User: The target is an SMI1 / KNR4 family (SUKH-1) protein from Gammaproteobacteria.

Target sequence: MNLQAAVNLINSFSTRELPLRVGVDGAISRALEKHKSVSLPPELKAYIDTLCPQQSFIFEGVGSPINILTTADLSWSMPGYNIDPETLAPIVGWKDSWFLIANEGGEPIIVDISETNSTSTVYSAIQGGEGWEFAPIADSIGLFLLCAAAIEHAMDFPGVDEALDDDFNLADKAAQWLFPFIKQHAPTYYEEWVAVFENYEDAM

Starting binder: MEELKREIFNTKKRIKRSENKAVAYLHERGELPADADPRIEEAIGKSRYIPKGATYLKLLDKLERLEKELAEKEAQ

The predicted pose of the binder on its target:
């Protein structure tokens, strides 16, 4: 799913607008490539130039917000991710090709710029015993944004007072919308997005 | 092997989300100071607002079983 298709789907259910920029000629991504002496993959360039926010932007999440990095904050080099902020030693498991686009409660969400496909796989991380462990959560930046927006919509679903109970069950109305929606549009990483909800297996 | 690693990763994420929700809940009520210990398990253990329904404890038990299974397969 490309960025435009993802935006169109998000706009079909979301009441808030994404910070979409119109008419950019690639200037932001070209300046970043020059400054960092790197080549960015196609979807990441399109994201940076058209959709990456220029002001603070979050999706409300389950337990933690998903903070979307602004164009000014785009980096693969930040204290606490690639280096220990106290010792300045490299943190095991971080690769120089990892490019931060977001975080969830401070845990990095990245694109690997050594992957040059037309769409960029998005990875999420946790800190393991000796360093970072990463796993894919979306086959494209567009799919990542779609799923993040869908989770936010479910957590504030119309006509529902409390979307989530103390056992992490999603309210039936929200679940009847969210689970088929993710399964239809982003099936590859279905569990990565919905298994946080205790009732995700009750769909039928 | 790869399915087991995926399940371990997803279980770790669920544990983290449960801890973060408990901390955020306590912060909103003013029951955790802004300088509270960032170690989630200790913060949860110091509060009376532990995640209910034993879901958190089930996730910890599940992770232990999955990591033991992975260690056994890697030893072969």

Expert: All structures here, and all verdicts on whether a substitution helps or hurts binding, are computed rather than measured.

User: What does K13→V do in the binder's first helix?

Expert: It is predicted to weaken binding greatly. K13 forms a salt bridge with target E107, hydrogen-bonds to the target's S124 and A125 backbone, and rests against its I126. The valine variant cannot be placed reliably on the target, probably because a short hydrocarbon offers neither the charge nor the hydrogen bonds. The starting design remains the incumbent.

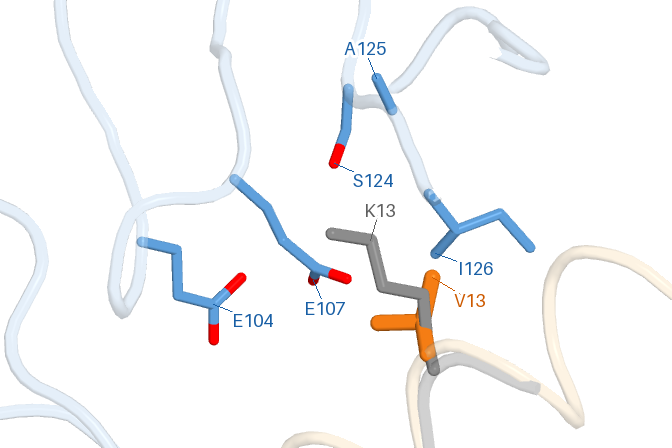
K13→V laid onto the earlier design's pose, with the old side chain gray, the new one orange, and target E104, E107, S124, A125 and I126 blue. The close-ups each come from a single predicted structure, whose polar contacts are dashed; a bond that most other predictions lack is treated as absent in the text.

User: What about S18→A, further along that helix?

Expert: This substitution is predicted to strengthen binding. Serine and alanine both lie against F168 in a target loop. The serine hydroxyl has no hydrogen bond to the target, so a small nonpolar side chain plausibly suits the aromatic ring better, and alanine also favors a helix. S18→A is carried forward in the new incumbent.

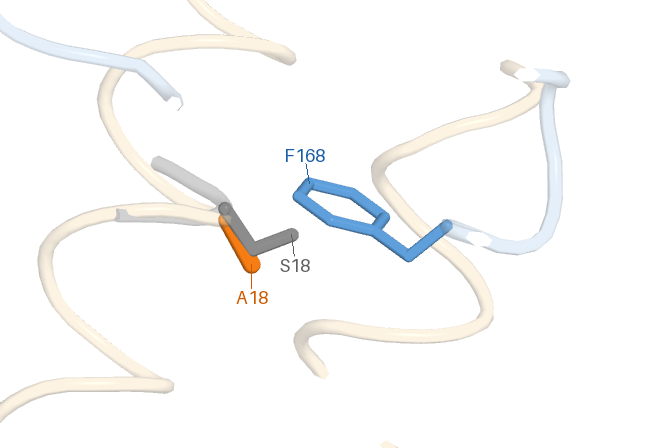
S18→A beside target F168.

User: How does R6→T fare, near the start of the helix?

Expert: Predicted binding is much weaker. R6 hydrogen-bonds to the backbone of target T188 and pairs with the charge of target E192, whereas threonine only grazes E192. Binder N10 also loses its hydrogen bond to E192, and binder F9 its contact with target E133, suggesting that the long arginine helps seat this end of the helix. R6 stays.

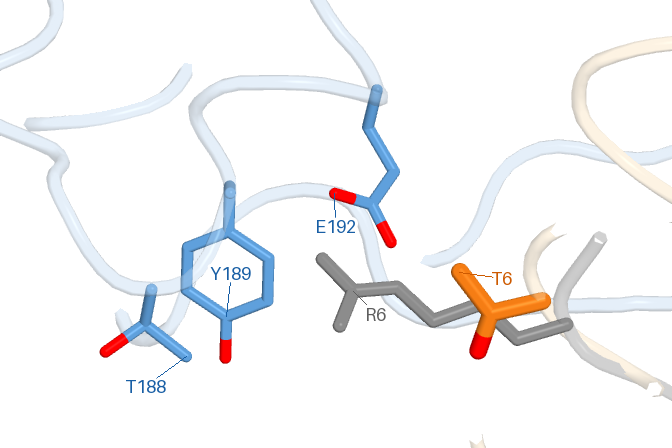
R6→T with target T188, Y189 and E192.

User: And K13→R?

Expert: Arginine here is predicted to weaken binding. In the incumbent, K13 forms salt bridges with target E104 and E107, hydrogen-bonds to target S124 and touches target I126. Arginine keeps only the E104 bridge and adds a hydrogen bond to the backbone of target E192. Elsewhere, binder T55 gains a hydrogen bond to the target's D167 backbone, while binder N20 stops packing against target G63. Positive charge alone seems insufficient, with lysine's compact tip fitting better than the broad guanidinium. K13 is kept.

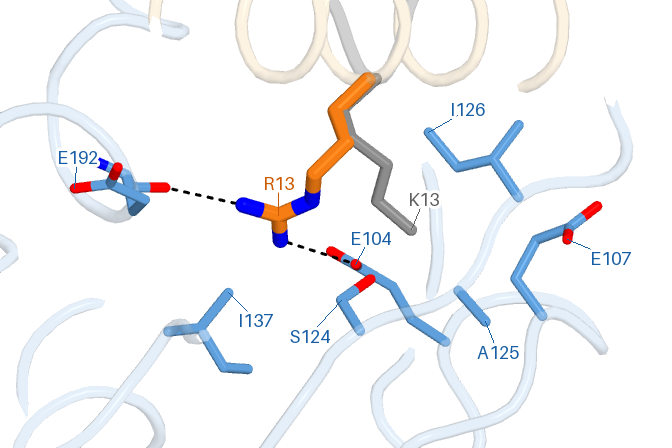
K13→R among target E104, E107, S124, I126 and E192.

User: What happens with A18→Y?

Expert: Binding is predicted to weaken, so alanine stays. Tyrosine meets target F168 just as alanine does, and binder T55 picks up a hydrogen bond to target D167. These contacts do not explain the decline. Since serine also trails alanine, the position may prefer a side chain that is both small and nonpolar.

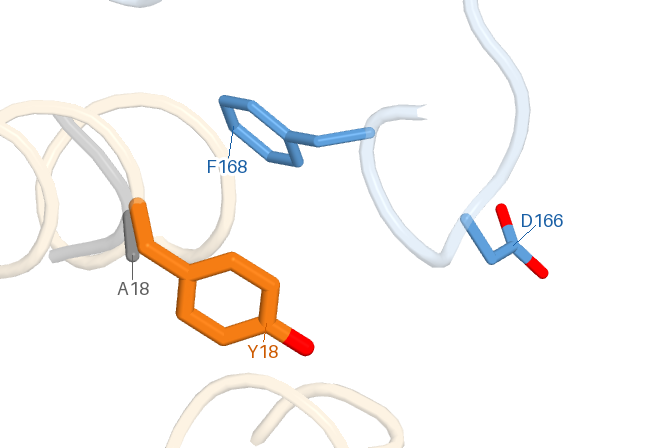
A18→Y near target D166 and F168.

User: How does K13→G compare with the incumbent?

Expert: It is predicted to weaken binding sharply and is set aside. Glycine has no side chain to reach target E104, E107, S124 or I126, and no dependable bound arrangement emerges. It may loosen the helix too, although the similar result with valine points to the loss of lysine's polar contacts as the shared cause.

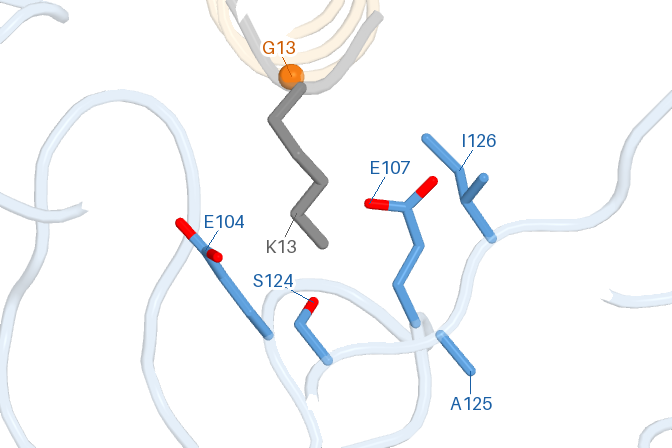
K13→G overlaid on the earlier design's pose, with target E104, E107, S124, A125 and I126.

User: What about F9→N, also in the first helix?

Expert: A large loss of binding is predicted. F9 lies across the target's strands, covering S124, A125, I126, E133, F134 and A135. With asparagine, the binder's position becomes uncertain. A small polar amide presumably cannot replace the broad nonpolar face of the ring, and F9 is retained.

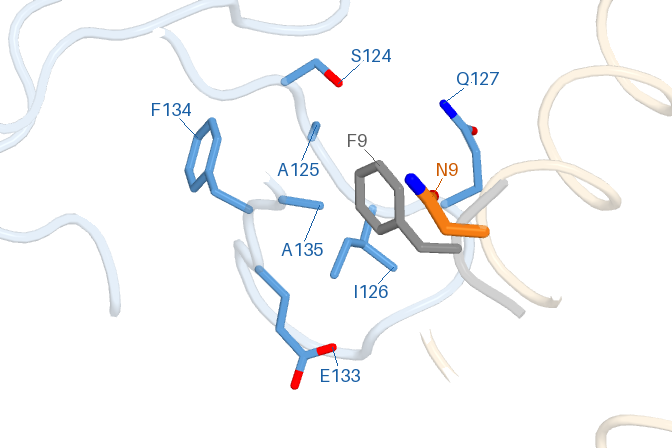
F9→N facing target S124 to Q127 and E133 to A135.

User: And F9→Y?

Expert: Tyrosine is predicted to weaken binding, though less than asparagine. It hydrogen-bonds to both the side chain and backbone of target S124, but its packing narrows to target I126 and A135. Accommodating the hydroxyl may shift the ring, so that the new bonds do not repay the lost packing. The incumbent stands.

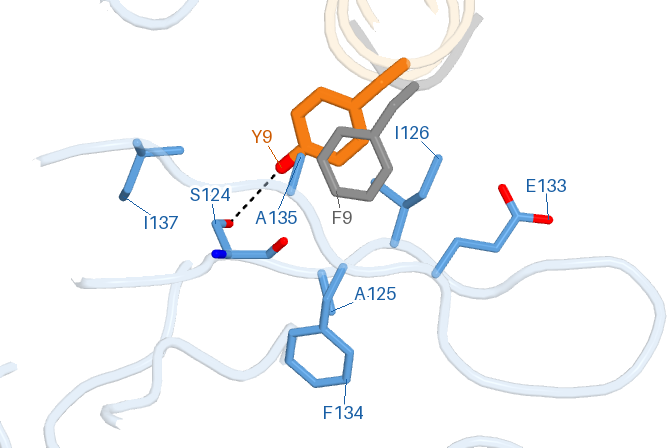
F9→Y with target S124, I126, A135 and their neighbors.

User: What does N10→H do, one residue along?

Expert: This variant is predicted to bind far more weakly and is dropped. N10 sits against E192 on a target helix and hydrogen-bonds to it, while the histidine variant has no clear docking position. Histidine can make hydrogen bonds too, so the likely difficulty is the size and geometry of its ring.

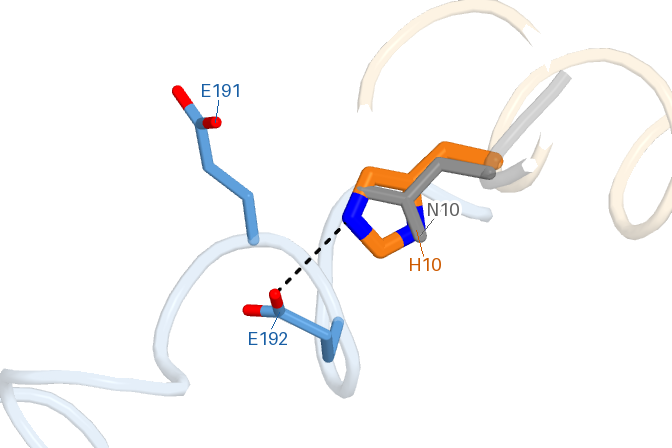
N10→H next to target E191 and E192.

User: How does F9→T turn out?

Expert: It is predicted to weaken binding severely, leaving the incumbent unchanged. The modelled complex is too uncertain to assign threonine any contacts. Its short, branched side chain probably covers little of the target surface that phenylalanine spans between I126 and A135.

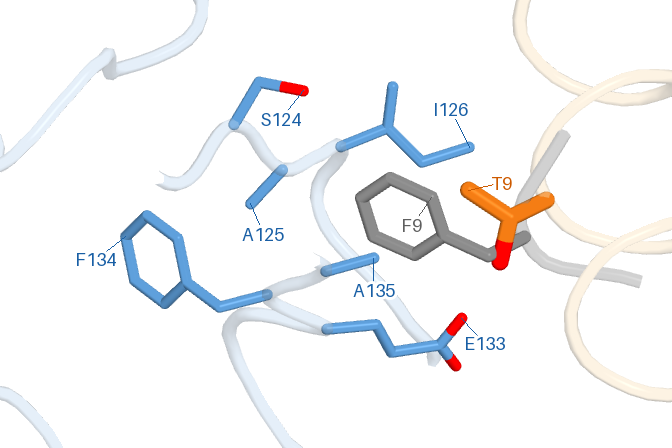
F9→T opposite target S124 to I126 and E133 to A135.

User: What is the result for K13→L?

Expert: Predicted binding falls steeply, and lysine stays. The variant finds no convincing fit on the target. Leucine could in principle mimic lysine's hydrocarbon stem against target I126, but it has nothing to offer the target's E104, E107 or S124 hydroxyl. As with valine and glycine, the missing charged tip is the likely problem.

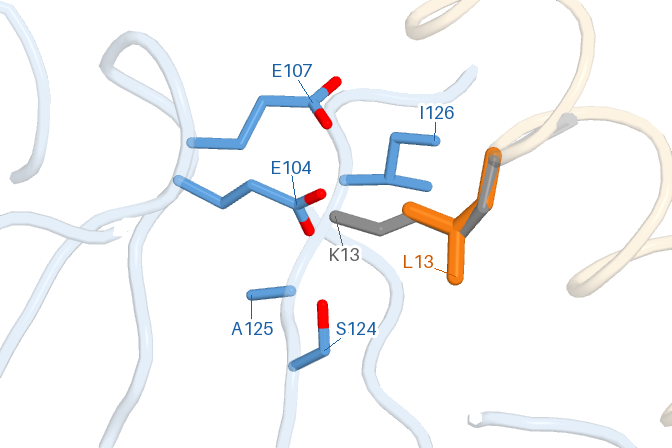
K13→L placed on the earlier design's pose, with target E104, E107, S124, A125 and I126.

User: And F9→L?

Expert: Leucine is predicted to weaken binding greatly here as well, so it is not kept. Where F9 spreads over the target's strands, this variant yields no trustworthy placement. Being hydrophobic is apparently not enough. Tyrosine is the least damaging replacement, which suggests that this patch prefers a flat aromatic ring.

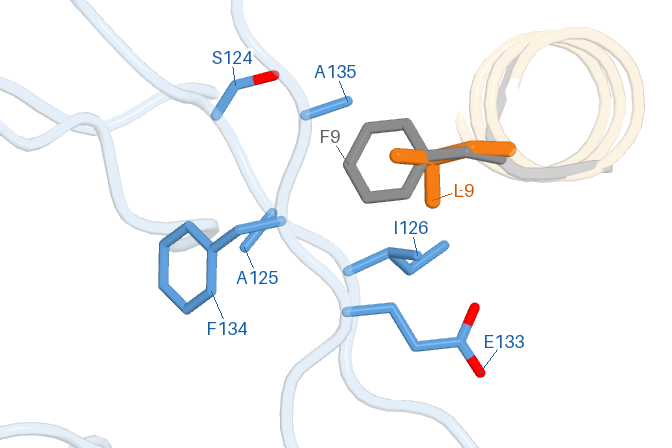
F9→L with target S124 to I126 and E133 to A135.

User: What about R6→Y?

Expert: Much weaker binding is predicted, and R6 remains. Arginine ties the binder to the target's T188 backbone and E192, whereas with tyrosine the binding mode is unresolved. Both small threonine and large tyrosine do poorly, so the position probably depends on arginine's charge and flexible reach more than on bulk.

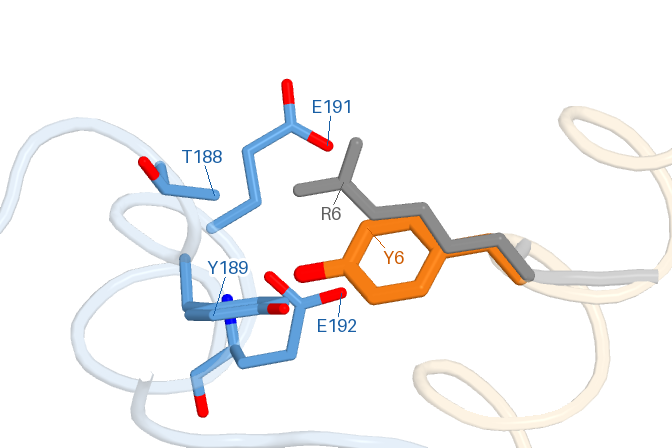
R6→Y laid onto the earlier design's pose, near target T188, Y189, E191 and E192.

User: How does R14→K fare, in the same helix?

Expert: It is predicted to leave binding about the same. R14 hydrogen-bonds to the backbone of target A195, leans on the target's A195 and V196, and forms a salt bridge with its E198. Lysine reproduces all of this except the packing against A195, so either long, positive side chain appears to serve. Without a clear gain, the incumbent keeps R14.

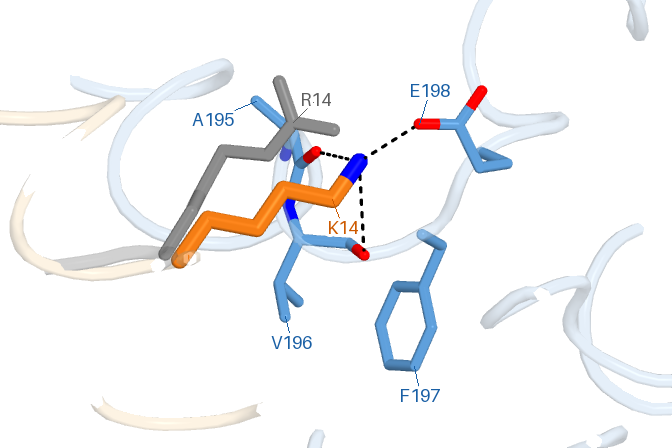
R14→K beside target A195, V196, F197 and E198.

User: What does K52→Y do, in the binder loop before the third helix?

Expert: It is predicted to strengthen binding. K52 lies against target D166 and F168 and forms a salt bridge with D166. Tyrosine gives up that bridge but still touches both residues, and its backbone now hydrogen-bonds to the backbone of D166. Binder N20 also gains a hydrogen bond to the backbone of target G63. The ring may settle the binder's loop against the target's in a way that outweighs the charge pair. K52→Y joins S18→A in the incumbent.

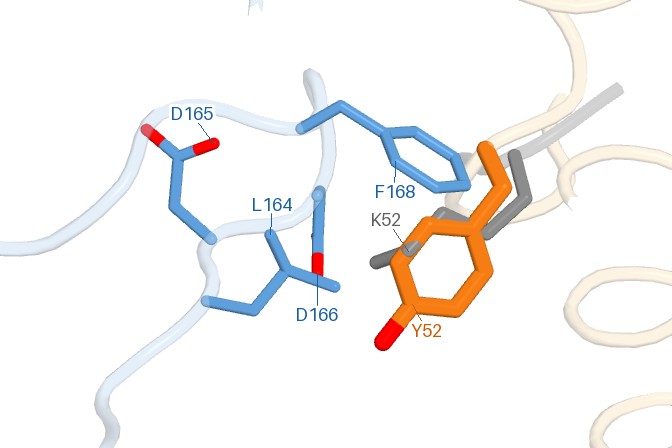
K52→Y with target L164, D165, D166 and F168.

User: And E41→I, in the binder's second helix?

Expert: Binding is predicted to strengthen, and the substitution is carried forward. Neither glutamate nor isoleucine makes lasting contact with the target, so direct contacts do not explain the gain. Binder T55 acquires a hydrogen bond to the backbone of target D167 and packing against target E198. An indirect effect on the binder's fold is possible, but that hydrogen bond also appears with K13→R, so it does not guarantee an improvement.

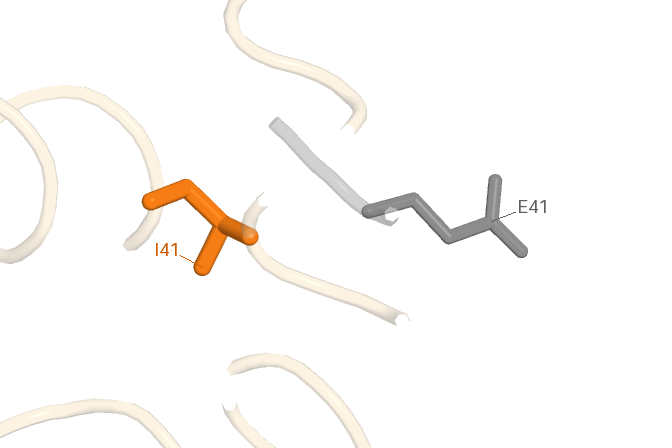
E41→I, with no target residue close enough to be drawn.

User: Which design is best overall?

Expert: The best carries S18→A/E41→I/K52→Y. It is predicted to bind far more strongly than the starting design, and its interface is modelled with confidence.

Final binder: MEELKREIFNTKKRIKRAENKAVAYLHERGELPADADPRIIEAIGKSRYIPYGATYLKLLDKLERLEKELAEKEAQ

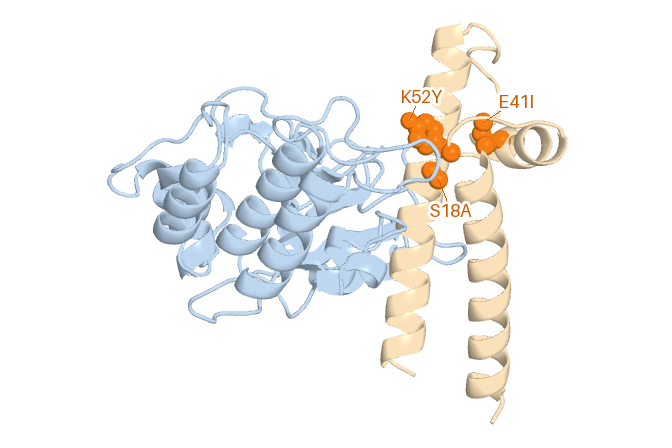
The whole final complex, with the target pale blue, the binder pale orange and the side chains of S18→A/E41→I/K52→Y as orange spheres.

User: What does this target want from a binder?

Expert: The predictions favor a helix that lays an aromatic ring on the target's strands and extends positive side chains to the surrounding glutamates. On the binder, that means phenylalanine at 9, lysine at 13 for target E104, E107 and S124, and arginine at 6 with asparagine at 10 for target E192. Position 14 accepts arginine or lysine opposite target E198. Binder K12, R17 and K58 add modelled salt bridges, though no variant tests them.

Around target F168, the predictions favor alanine at binder position 18 and tyrosine at 52. Away from the interface, they prefer isoleucine to glutamate at 41, for reasons that remain unclear.

They argue against uncharged replacements at binder positions 6 and 13, nonaromatic ones at 9, histidine at 10 and tyrosine at 18. Even the conservative F9→Y and K13→R are predicted to weaken binding, so these positions appear to need a particular shape as well as suitable chemistry.